# Shaping a minibinder against CtsR

The target is the transcriptional regulator CtsR from Negativicoccus succinicivorans: MGKMVADRIERFIMRRFLEEKAQEIILQRKEIADALNCAPSQISYVLSTRFSPEKGFSVESRRGLGGFIRITVIRPLVGEDNDRLTIADIDKALYNLLQEAVITQREAQFLHEAFLTIWQETEGNMRRHLMLQLQKRINQLF

The starting design is a 70-residue minibinder: SEEEKREEKEEQLREGLEFIAEEHEKAVETGNKKLQKVFFELMELAKERVKDYPKIYKIAEEYIEEMKKA

Folding the sequences together gives this model.
Amino acid sequence: MGKMVADRIERFIMRRFLEEKAQEIILQRKEIADALNCAPSQISYVLSTRFSPEKGFSVESRRGLGGFIRITVIRPLVGEDNDRLTIADIDKALYNLLQEAVITQREAQFLHEAFLTIWQETEGNMRRHLMLQLQKRINQLF
Amino acid sequence: SEEEKREEKEEQLREGLEFIAEEHEKAVETGNKKLQKVFFELMELAKERVKDYPKIYKIAEEYIEEMKKA
């Protein structure tokens, strides 16, 4: 079983977050593999299962010479229990931004259509990830 | 300090534009025309919001020109 190795990989990564006191860390796959004497596939498994968008993380991984793993802490704006993202959650978020005068009515109508298009063109964890990222970027830009 | 706050805002704006550009590029690679349109129009909207930041506004203009070539 690989449960003990997966726990050690998770703790190694979380320790790095604590040591750097950062919302984003960058690691090399070799760094983890050498420290824990584990296989690259075990690292990939932990990243996909324990550092997923559903767990509040975004992982960017690059392969090849000098490959890196970038892990970012993200924060969801929609409900989490047995969760499906809903159109109502999107509508509520945009309504709140409009009422606070963060966005104009024209912008709210455009953003609503953009969220619907993303919803229709994606599914599952990718849909959830993009919706959360888009909300974050709207807060940064508007 | 006010300079630190402005620099932090510029970094956030740059990150936002980069996200839009990356998602547009992915949509081009997968041939998804609907998503290409969404992210192109989102970049145009973002450009209007960053007018007070000349360096960031220029970056948005450059992204838009790249997207028109796709």
């Amino acid at each position: 079983m690989g449960k003990m190795v997966a726990d050690r990989i998770e703790r190694f990564i979380m320790r790095r977050f604590l040591e750097e006191k950062a919302q984003e860390i960058i690691l090399q796959r070799k760094e983890i593999a050498d420290a824990l004497n584990c296989a690259p596939s075990q690292i990939s498994y932990v990243l996909s299962t324990r550092f997923s968008p559903e767990k509040g993380f975004s992982v960017e991984s690059r392969r090849g010479l000098g490959g890196f793993i970038r892990i970012t802490v993200i924060r969801p704006l929609v409900g989490e229990d047995n969760d499906r993202l809903t159109i109502a959650d999107i509508d509520k978020a945009l309504y709140n931004l409009l009422q606070e005068a963060v966005i104009t009515q024209r912008e709210a109508q455009f953003l609503h259509e953009a969220f619907l298009t993303i919803w229709q063109e994606t599914e599952g964890n990718m849909r959830r990830h993009l919706m959360l990222q888009l909300q974050k970027r709207i807060n940064q830009l508007f | 300090s006010e300079e630190e706050k402005r620099e932090e805002k510029e970094e956030q704006l740059r990150e936002g534009l980069e996200f839009i550009a990356e998602e547009h590029e992915k949509a081009v690679e997968t041939g998804n025309k609907k998503l290409q349109k969404v992210f192109f129009e989102l970049m145009e909207l973002a450009k209007e919001r960053v007018k007070d930041y000349p360096k960031i506004y220029k970056i948005a203009e450059e992204y838009i020109e790249e997207m028109k070539k796709a």

The site is a mostly helical surface near the target's C-terminus, where nonpolar residues such as Phe110, Ile118, Leu134 and Leu141 lie among the charged Glu107, Glu121 and Arg137. The binder meets it with helix 1, helix 2 and the loop between them. All structures and outcomes here are computed by a model, and none comes from a binding experiment.

Each round alters the baseline, meaning the best design so far, and is compared with it. Substitutions are always in the binder, and residues numbered above 100 always belong to the target.

## Small side chains on the two helices

Round 1. What comes of alanine in place of Gly16 on helix 1, together with glycine in place of Asp52 in a loop?

Prediction: The pair is predicted to improve binding, and both substitutions enter the baseline. Gly16 only grazes Arg137, Gln140 and Leu141, whereas alanine packs against Arg137 and Leu141. Position 52 has no lasting target contact either way, and binder Arg49 loses a hydrogen bond to the Phe142 backbone. Alanine may fill a gap and steady the helix, but neither substitution is tested alone.

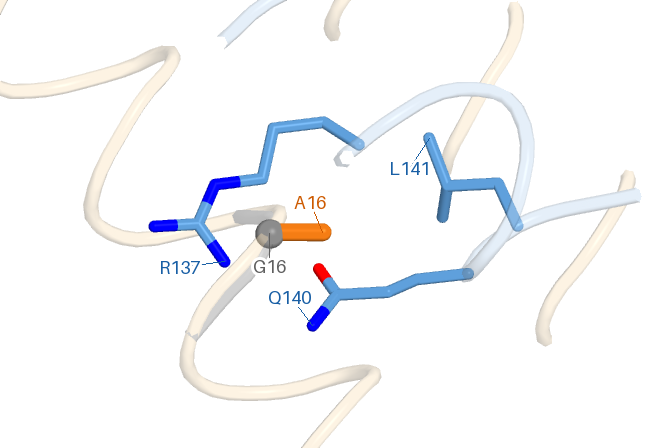
Alanine (orange) in place of Gly16 (gray), with target Arg137, Gln140 and Leu141 (blue) and the old binder overlaid on the new pose. Only one of the repeated predictions is pictured each time, with dashes for its possible hydrogen bonds; the description keeps to bonds found in a majority of the models.

Round 2. How does glycine in place of Glu41, on helix 2, fare?

Prediction: It is predicted to improve binding and is carried forward. Glutamate rests against Phe110, which glycine hardly reaches. Removing a charge from beside an aromatic ring may help, though the reduced contact does not itself explain the gain.

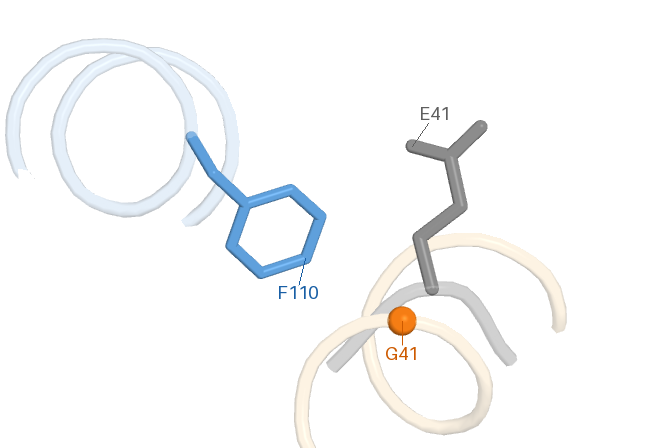
Glycine in place of Glu41, with target Phe110.

## Early helix 1 and the region around target Glu107

Round 3. Does lysine in place of Glu11, on helix 1, make a difference?

Prediction: Binding is predicted to stay about the same, so the baseline stands. Neither side chain holds a steady contact with the target, which probably explains why the charge can be reversed.

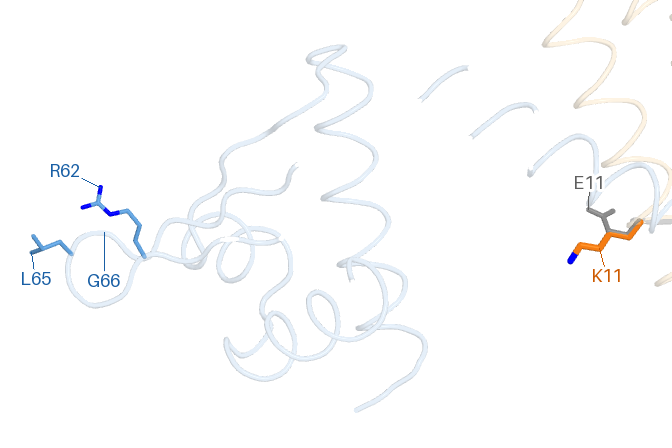
Lysine in place of Glu11, with target Arg62, Leu65 and Gly66.

Round 4. What follows from valine in place of Arg49, on helix 2?

Prediction: Valine is predicted to impair binding greatly and is not kept. Arginine forms a salt bridge with Glu107, hydrogen bonds to the Val102 backbone and lies against Phe142. Valine packs against Leu141 and Phe142, but that nonpolar contact apparently cannot replace the two polar links.

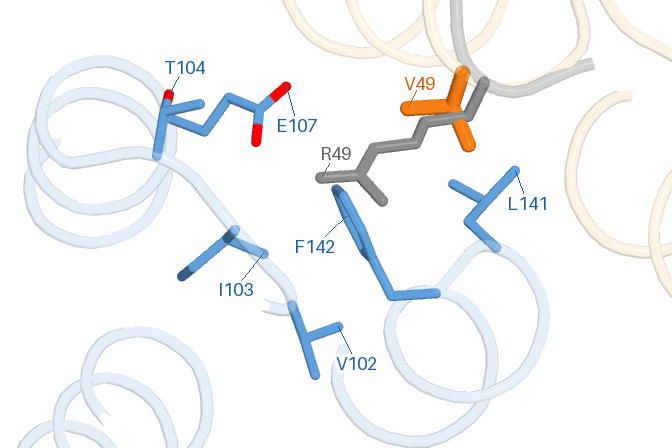
Valine in place of Arg49, with target residues including Val102, Glu107, Leu141 and Phe142.

Round 5. What about asparagine in place of Lys9, on helix 1?

Prediction: Little change in binding is predicted, and Lys9 stays. Its hydrogen bond to the Gln140 backbone disappears, and the shorter asparagine finds no stable partner on the target. That bond therefore seems to contribute little.

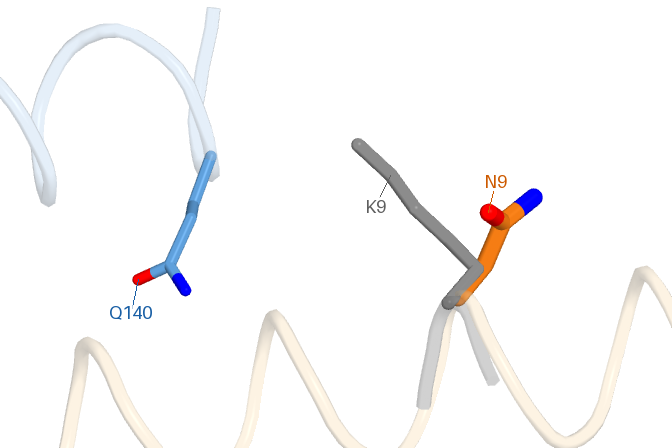
Asparagine in place of Lys9, with target Gln140.

Round 6. How does the design respond to glutamate in place of Arg49?

Prediction: The charge reversal is predicted to impair binding severely, so arginine remains. Contact with Phe142 survives, but the salt bridge and the bond to the Val102 backbone are gone. The new carboxylate also sits close to Glu107, where the like charges probably repel.

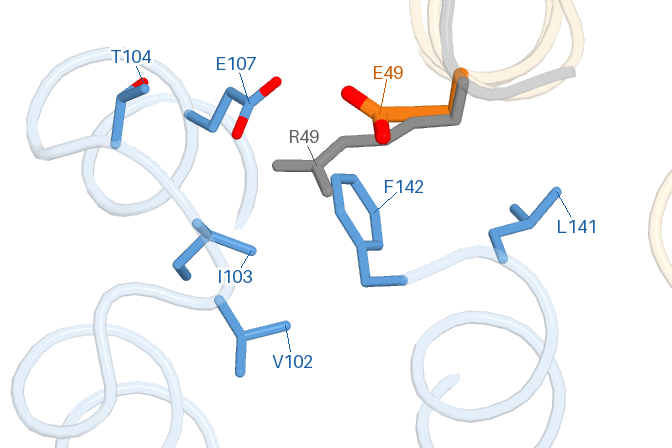
Glutamate in place of Arg49, with target residues including Val102, Glu107 and Phe142.

## The nonpolar face of helix 2

Round 7. What results from serine in place of Lys9, combined with tyrosine in place of Phe39 on helix 2?

Prediction: Together they leave predicted binding essentially unchanged, and neither is adopted. Serine gives up the bond to the Gln140 backbone, while tyrosine settles against Ile118, which phenylalanine only brushes. Binder Glu15 also gains a hydrogen bond to Gln140. These changes may cancel, or each may be minor.

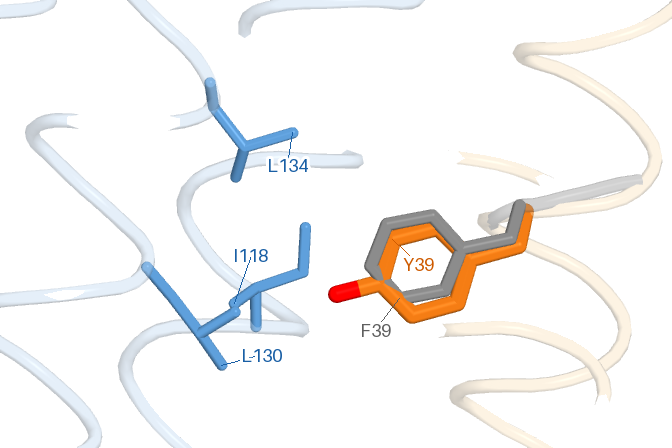
Tyrosine in place of Phe39, with target Ile118, Leu130 and Leu134.

Round 8. What does methionine in place of Leu45 do on helix 2?

Prediction: Binding is expected to hold level, and the baseline keeps leucine. Leucine contacts Phe110, and the longer, more flexible methionine also reaches Glu107, Leu111 and Phe142. Either nonpolar side chain seems adequate, so touching more of the target need not bring a benefit.

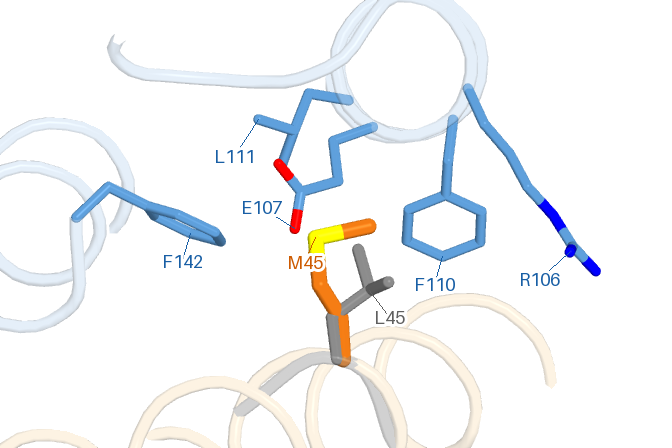
Methionine in place of Leu45, with target Arg106, Glu107, Phe110, Leu111 and Phe142.

Round 9. What is the effect of tyrosine in place of Leu35, early in helix 2?

Prediction: This substitution is predicted to impair binding and is dropped. Tyrosine retains leucine's contacts with Ile118 and Glu121 and adds Thr117. Elsewhere in the binder, Glu15 gains a hydrogen bond to Gln140, but Val38 loses its packing against Ile118. The bulky ring may disturb the fit of its neighbors.

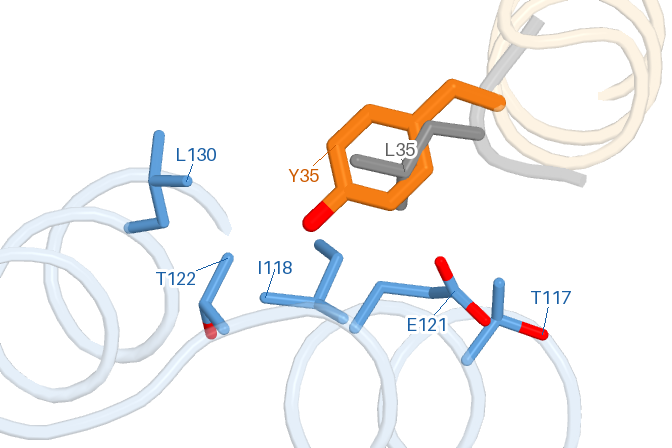
Tyrosine in place of Leu35, with target residues including Thr117, Ile118 and Glu121.

## Facing the target from Leu130 to Leu141

Round 10. Does arginine in place of Glu23, on helix 1, alter the result?

Prediction: No appreciable shift in binding is predicted, and Glu23 is retained. Both residues lean on Leu130, suggesting that this contact uses the carbon portion of the side chain, whatever the charge at its tip.

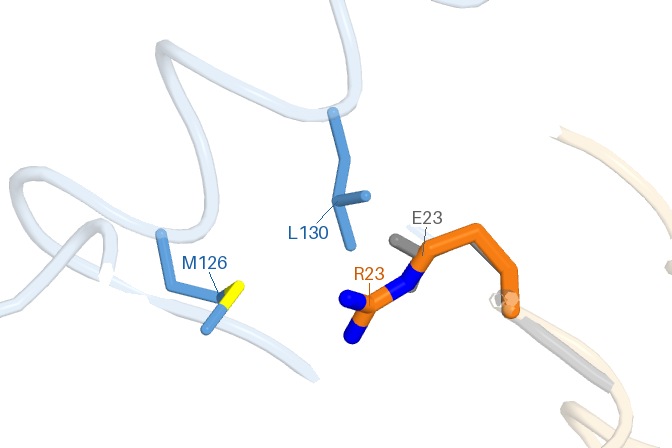
Arginine in place of Glu23, with target Met126 and Leu130 and the old binder overlaid on the new pose.

Round 11. What happens on helix 1 with glutamine in place of Glu15 and histidine in place of Glu18?

Prediction: The pair is predicted to bind much like the baseline and is not taken up. Position 15 skims Arg137 and Gln140 before and after, and position 18 has no persistent target contact. Neither negative charge appears to be needed.

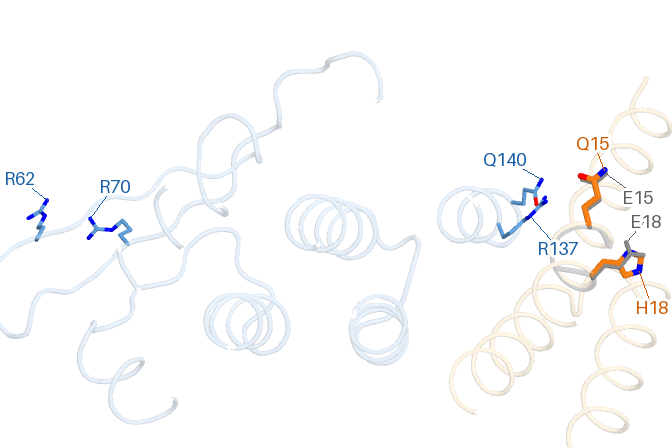
Glutamine in place of Glu15 and histidine in place of Glu18, with target Arg62, Arg70, Arg137 and Gln140.

Round 12. How does glutamine in place of Ala46, on helix 2, turn out?

Prediction: Alanine stays, because glutamine is predicted to impair binding sharply. Both contact Leu141, but with glutamine present, binder Gln12 no longer packs against Gln140. A likely reading is that a long polar side chain fits poorly in a space suited to a methyl group and unsettles nearby packing.

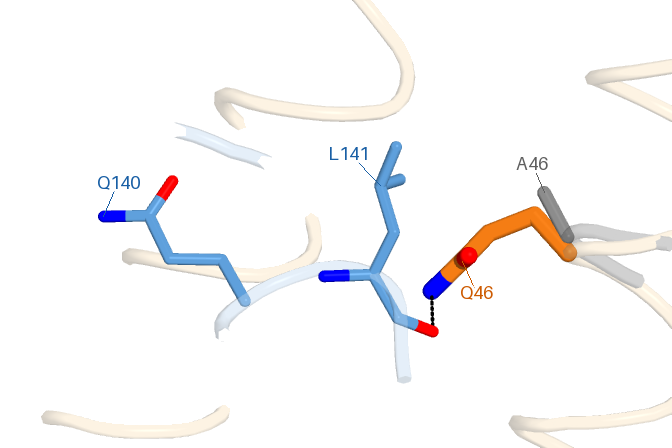
Glutamine in place of Ala46, with target Gln140 and Leu141.

Round 13. What comes of tryptophan in place of Phe19, on helix 1?

Prediction: Tryptophan is predicted to improve binding and joins the baseline. It keeps phenylalanine's contacts with Gln133, Leu134 and Arg137 but gives up Leu130, and binder Val38 loses its packing against Ile118. The broader ring may cover the remaining partners better, although the contacts alone do not account for the gain.

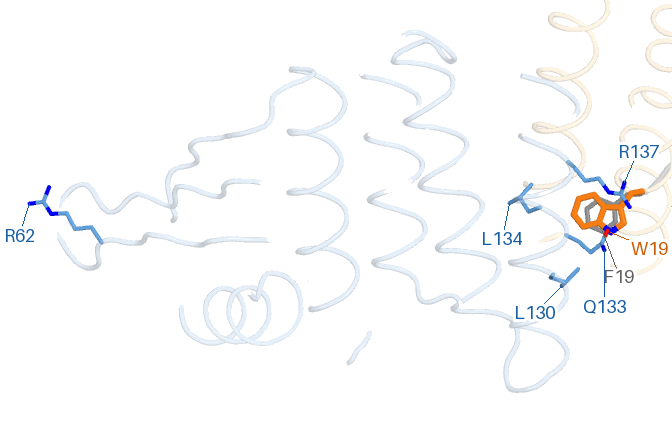
Tryptophan in place of Phe19, with target Arg62, Leu130, Gln133, Leu134 and Arg137.

## The two ends of helix 2

Round 14. What does phenylalanine in place of Arg49 do?

Prediction: It is predicted to impair binding and is set aside. The ring lies against Glu107 and Phe142 but supplies neither the salt bridge nor the hydrogen bond to Val102. As with valine and glutamate, the loss of those polar links is the likely cause.

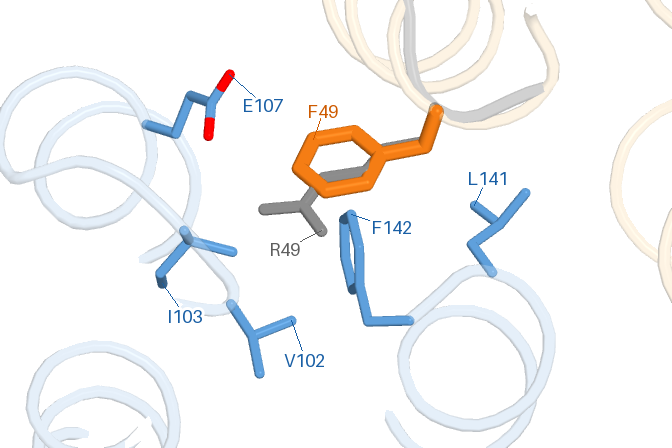
Phenylalanine in place of Arg49, with target residues including Val102, Glu107 and Phe142 and the old binder overlaid on the new pose.

Round 15. What follows from leucine in place of Glu23, along with glycine in place of Lys34 near the start of helix 2?

Prediction: The combination is predicted to impair binding greatly, and neither substitution is kept. Leucine preserves the contact with Leu130. Glycine loses lysine's packing and salt bridge with Glu121 and merely grazes Thr117. That loss, perhaps with a looser helix, is a plausible cause, but the effects of the two substitutions cannot be separated.

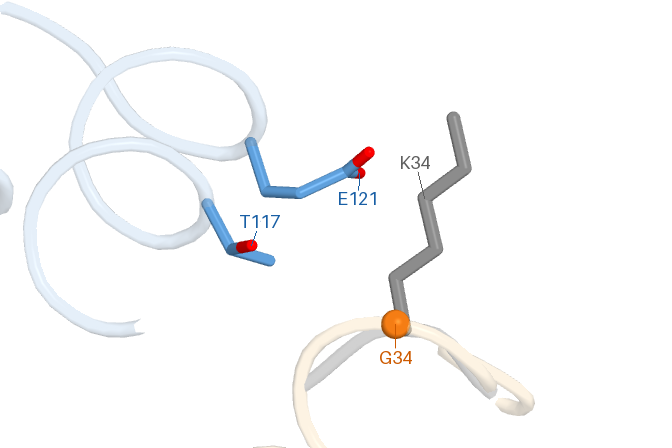
Glycine in place of Lys34, with target Thr117 and Glu121.

## The middle of helix 1

Round 16. How does serine in place of Ala16 compare?

Prediction: Modelled binding is about equal, so alanine remains. Serine still packs against Arg137 and Leu141, and it trades alanine's packing against Gln140 for a hydrogen bond to that residue. Either small side chain seems to fit.

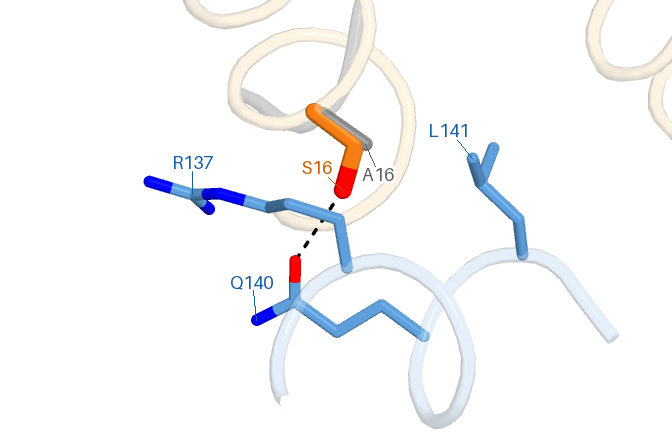
Serine in place of Ala16, with target Arg137, Gln140 and Leu141.

Round 17. What is the effect of glutamate in place of Leu17?

Prediction: The substitution is predicted to be neutral for binding and is not adopted. In the baseline, leucine makes only glancing contact with Leu141, and glutamate has no steady target contact, so there is probably little to lose.

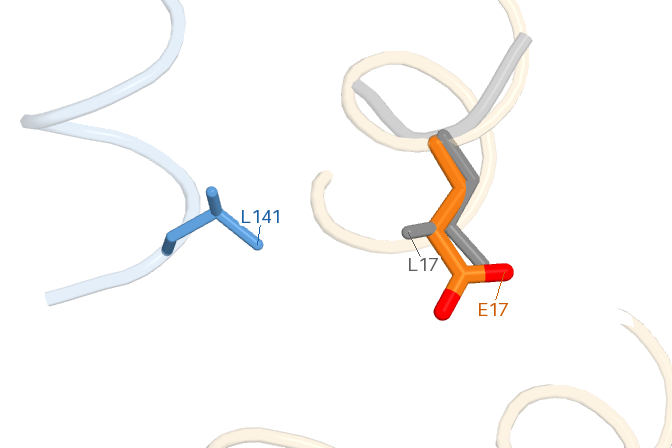
Glutamate in place of Leu17, with target Leu141.

Round 18. What about glutamate in place of Ile20?

Prediction: Predicted binding scarcely moves, and the baseline is unchanged. Both side chains only just reach Leu141. The position seems peripheral enough to accept a charge.

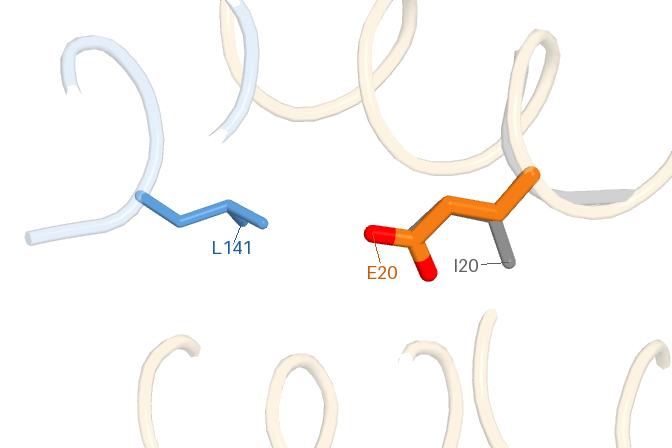
Glutamate in place of Ile20, with target Leu141.

Round 19. What results from arginine in place of Glu15?

Prediction: Binding is predicted to remain similar, and glutamate is kept. Glutamate brushes Arg137 and Gln140, arginine brushes only Arg137, and binder Ala16 loses its packing against Gln140. Since glutamine is also tolerated, charge at position 15 appears to matter little.

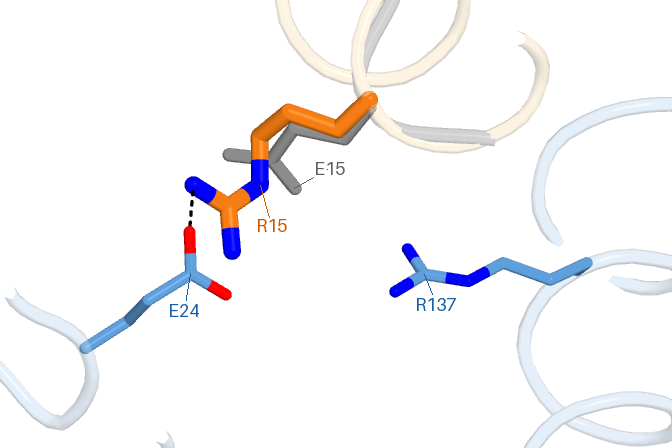
Arginine in place of Glu15, with target Glu24 and Arg137 and the old binder overlaid on the new pose.

## The whole interface

The best design overall is the one from round 13: SEEEKREEKEEQLREALEWIAEEHEKAVETGNKKLQKVFFGLMELAKERVKGYPKIYKIAEEYIEEMKKA

It carries alanine in place of Gly16, tryptophan in place of Phe19, and glycine in place of both Glu41 and Asp52. It is predicted to bind far better than the starting design, and its interface is modelled with confidence.

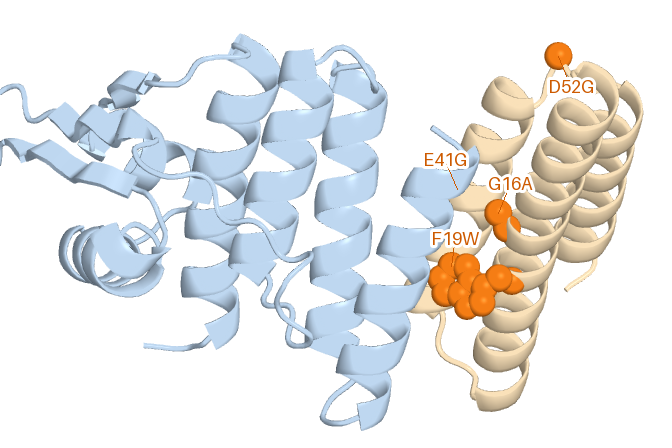
The final complex, with the target pale blue, the binder pale orange and the side chains that differ from the start as orange spheres.

The predictions favor a nonpolar binder face with a positive charge at each end of helix 2. The clearest preference is for Arg49, which pairs with target Glu107 and bonds to the Val102 backbone. Lys34, opposite Glu121, also looks worth keeping, though that evidence comes from a double substitution. Between them, the favored residues are leucine at 35, leucine or methionine at 45 and a small alanine at 46, with glycine preferred to glutamate at 41.

On helix 1, the predictions favor tryptophan at 19, against Gln133, Leu134 and Arg137, and accept alanine or serine at 16. Positions 9, 11, 15, 17, 18 and 20 tolerate the substitutions tried, and position 23 accepts either charge. The changes to avoid, on these predictions, are removing the salt bridges, placing a negative charge beside target Glu107, and introducing larger, more polar side chains at binder positions 35 and 46.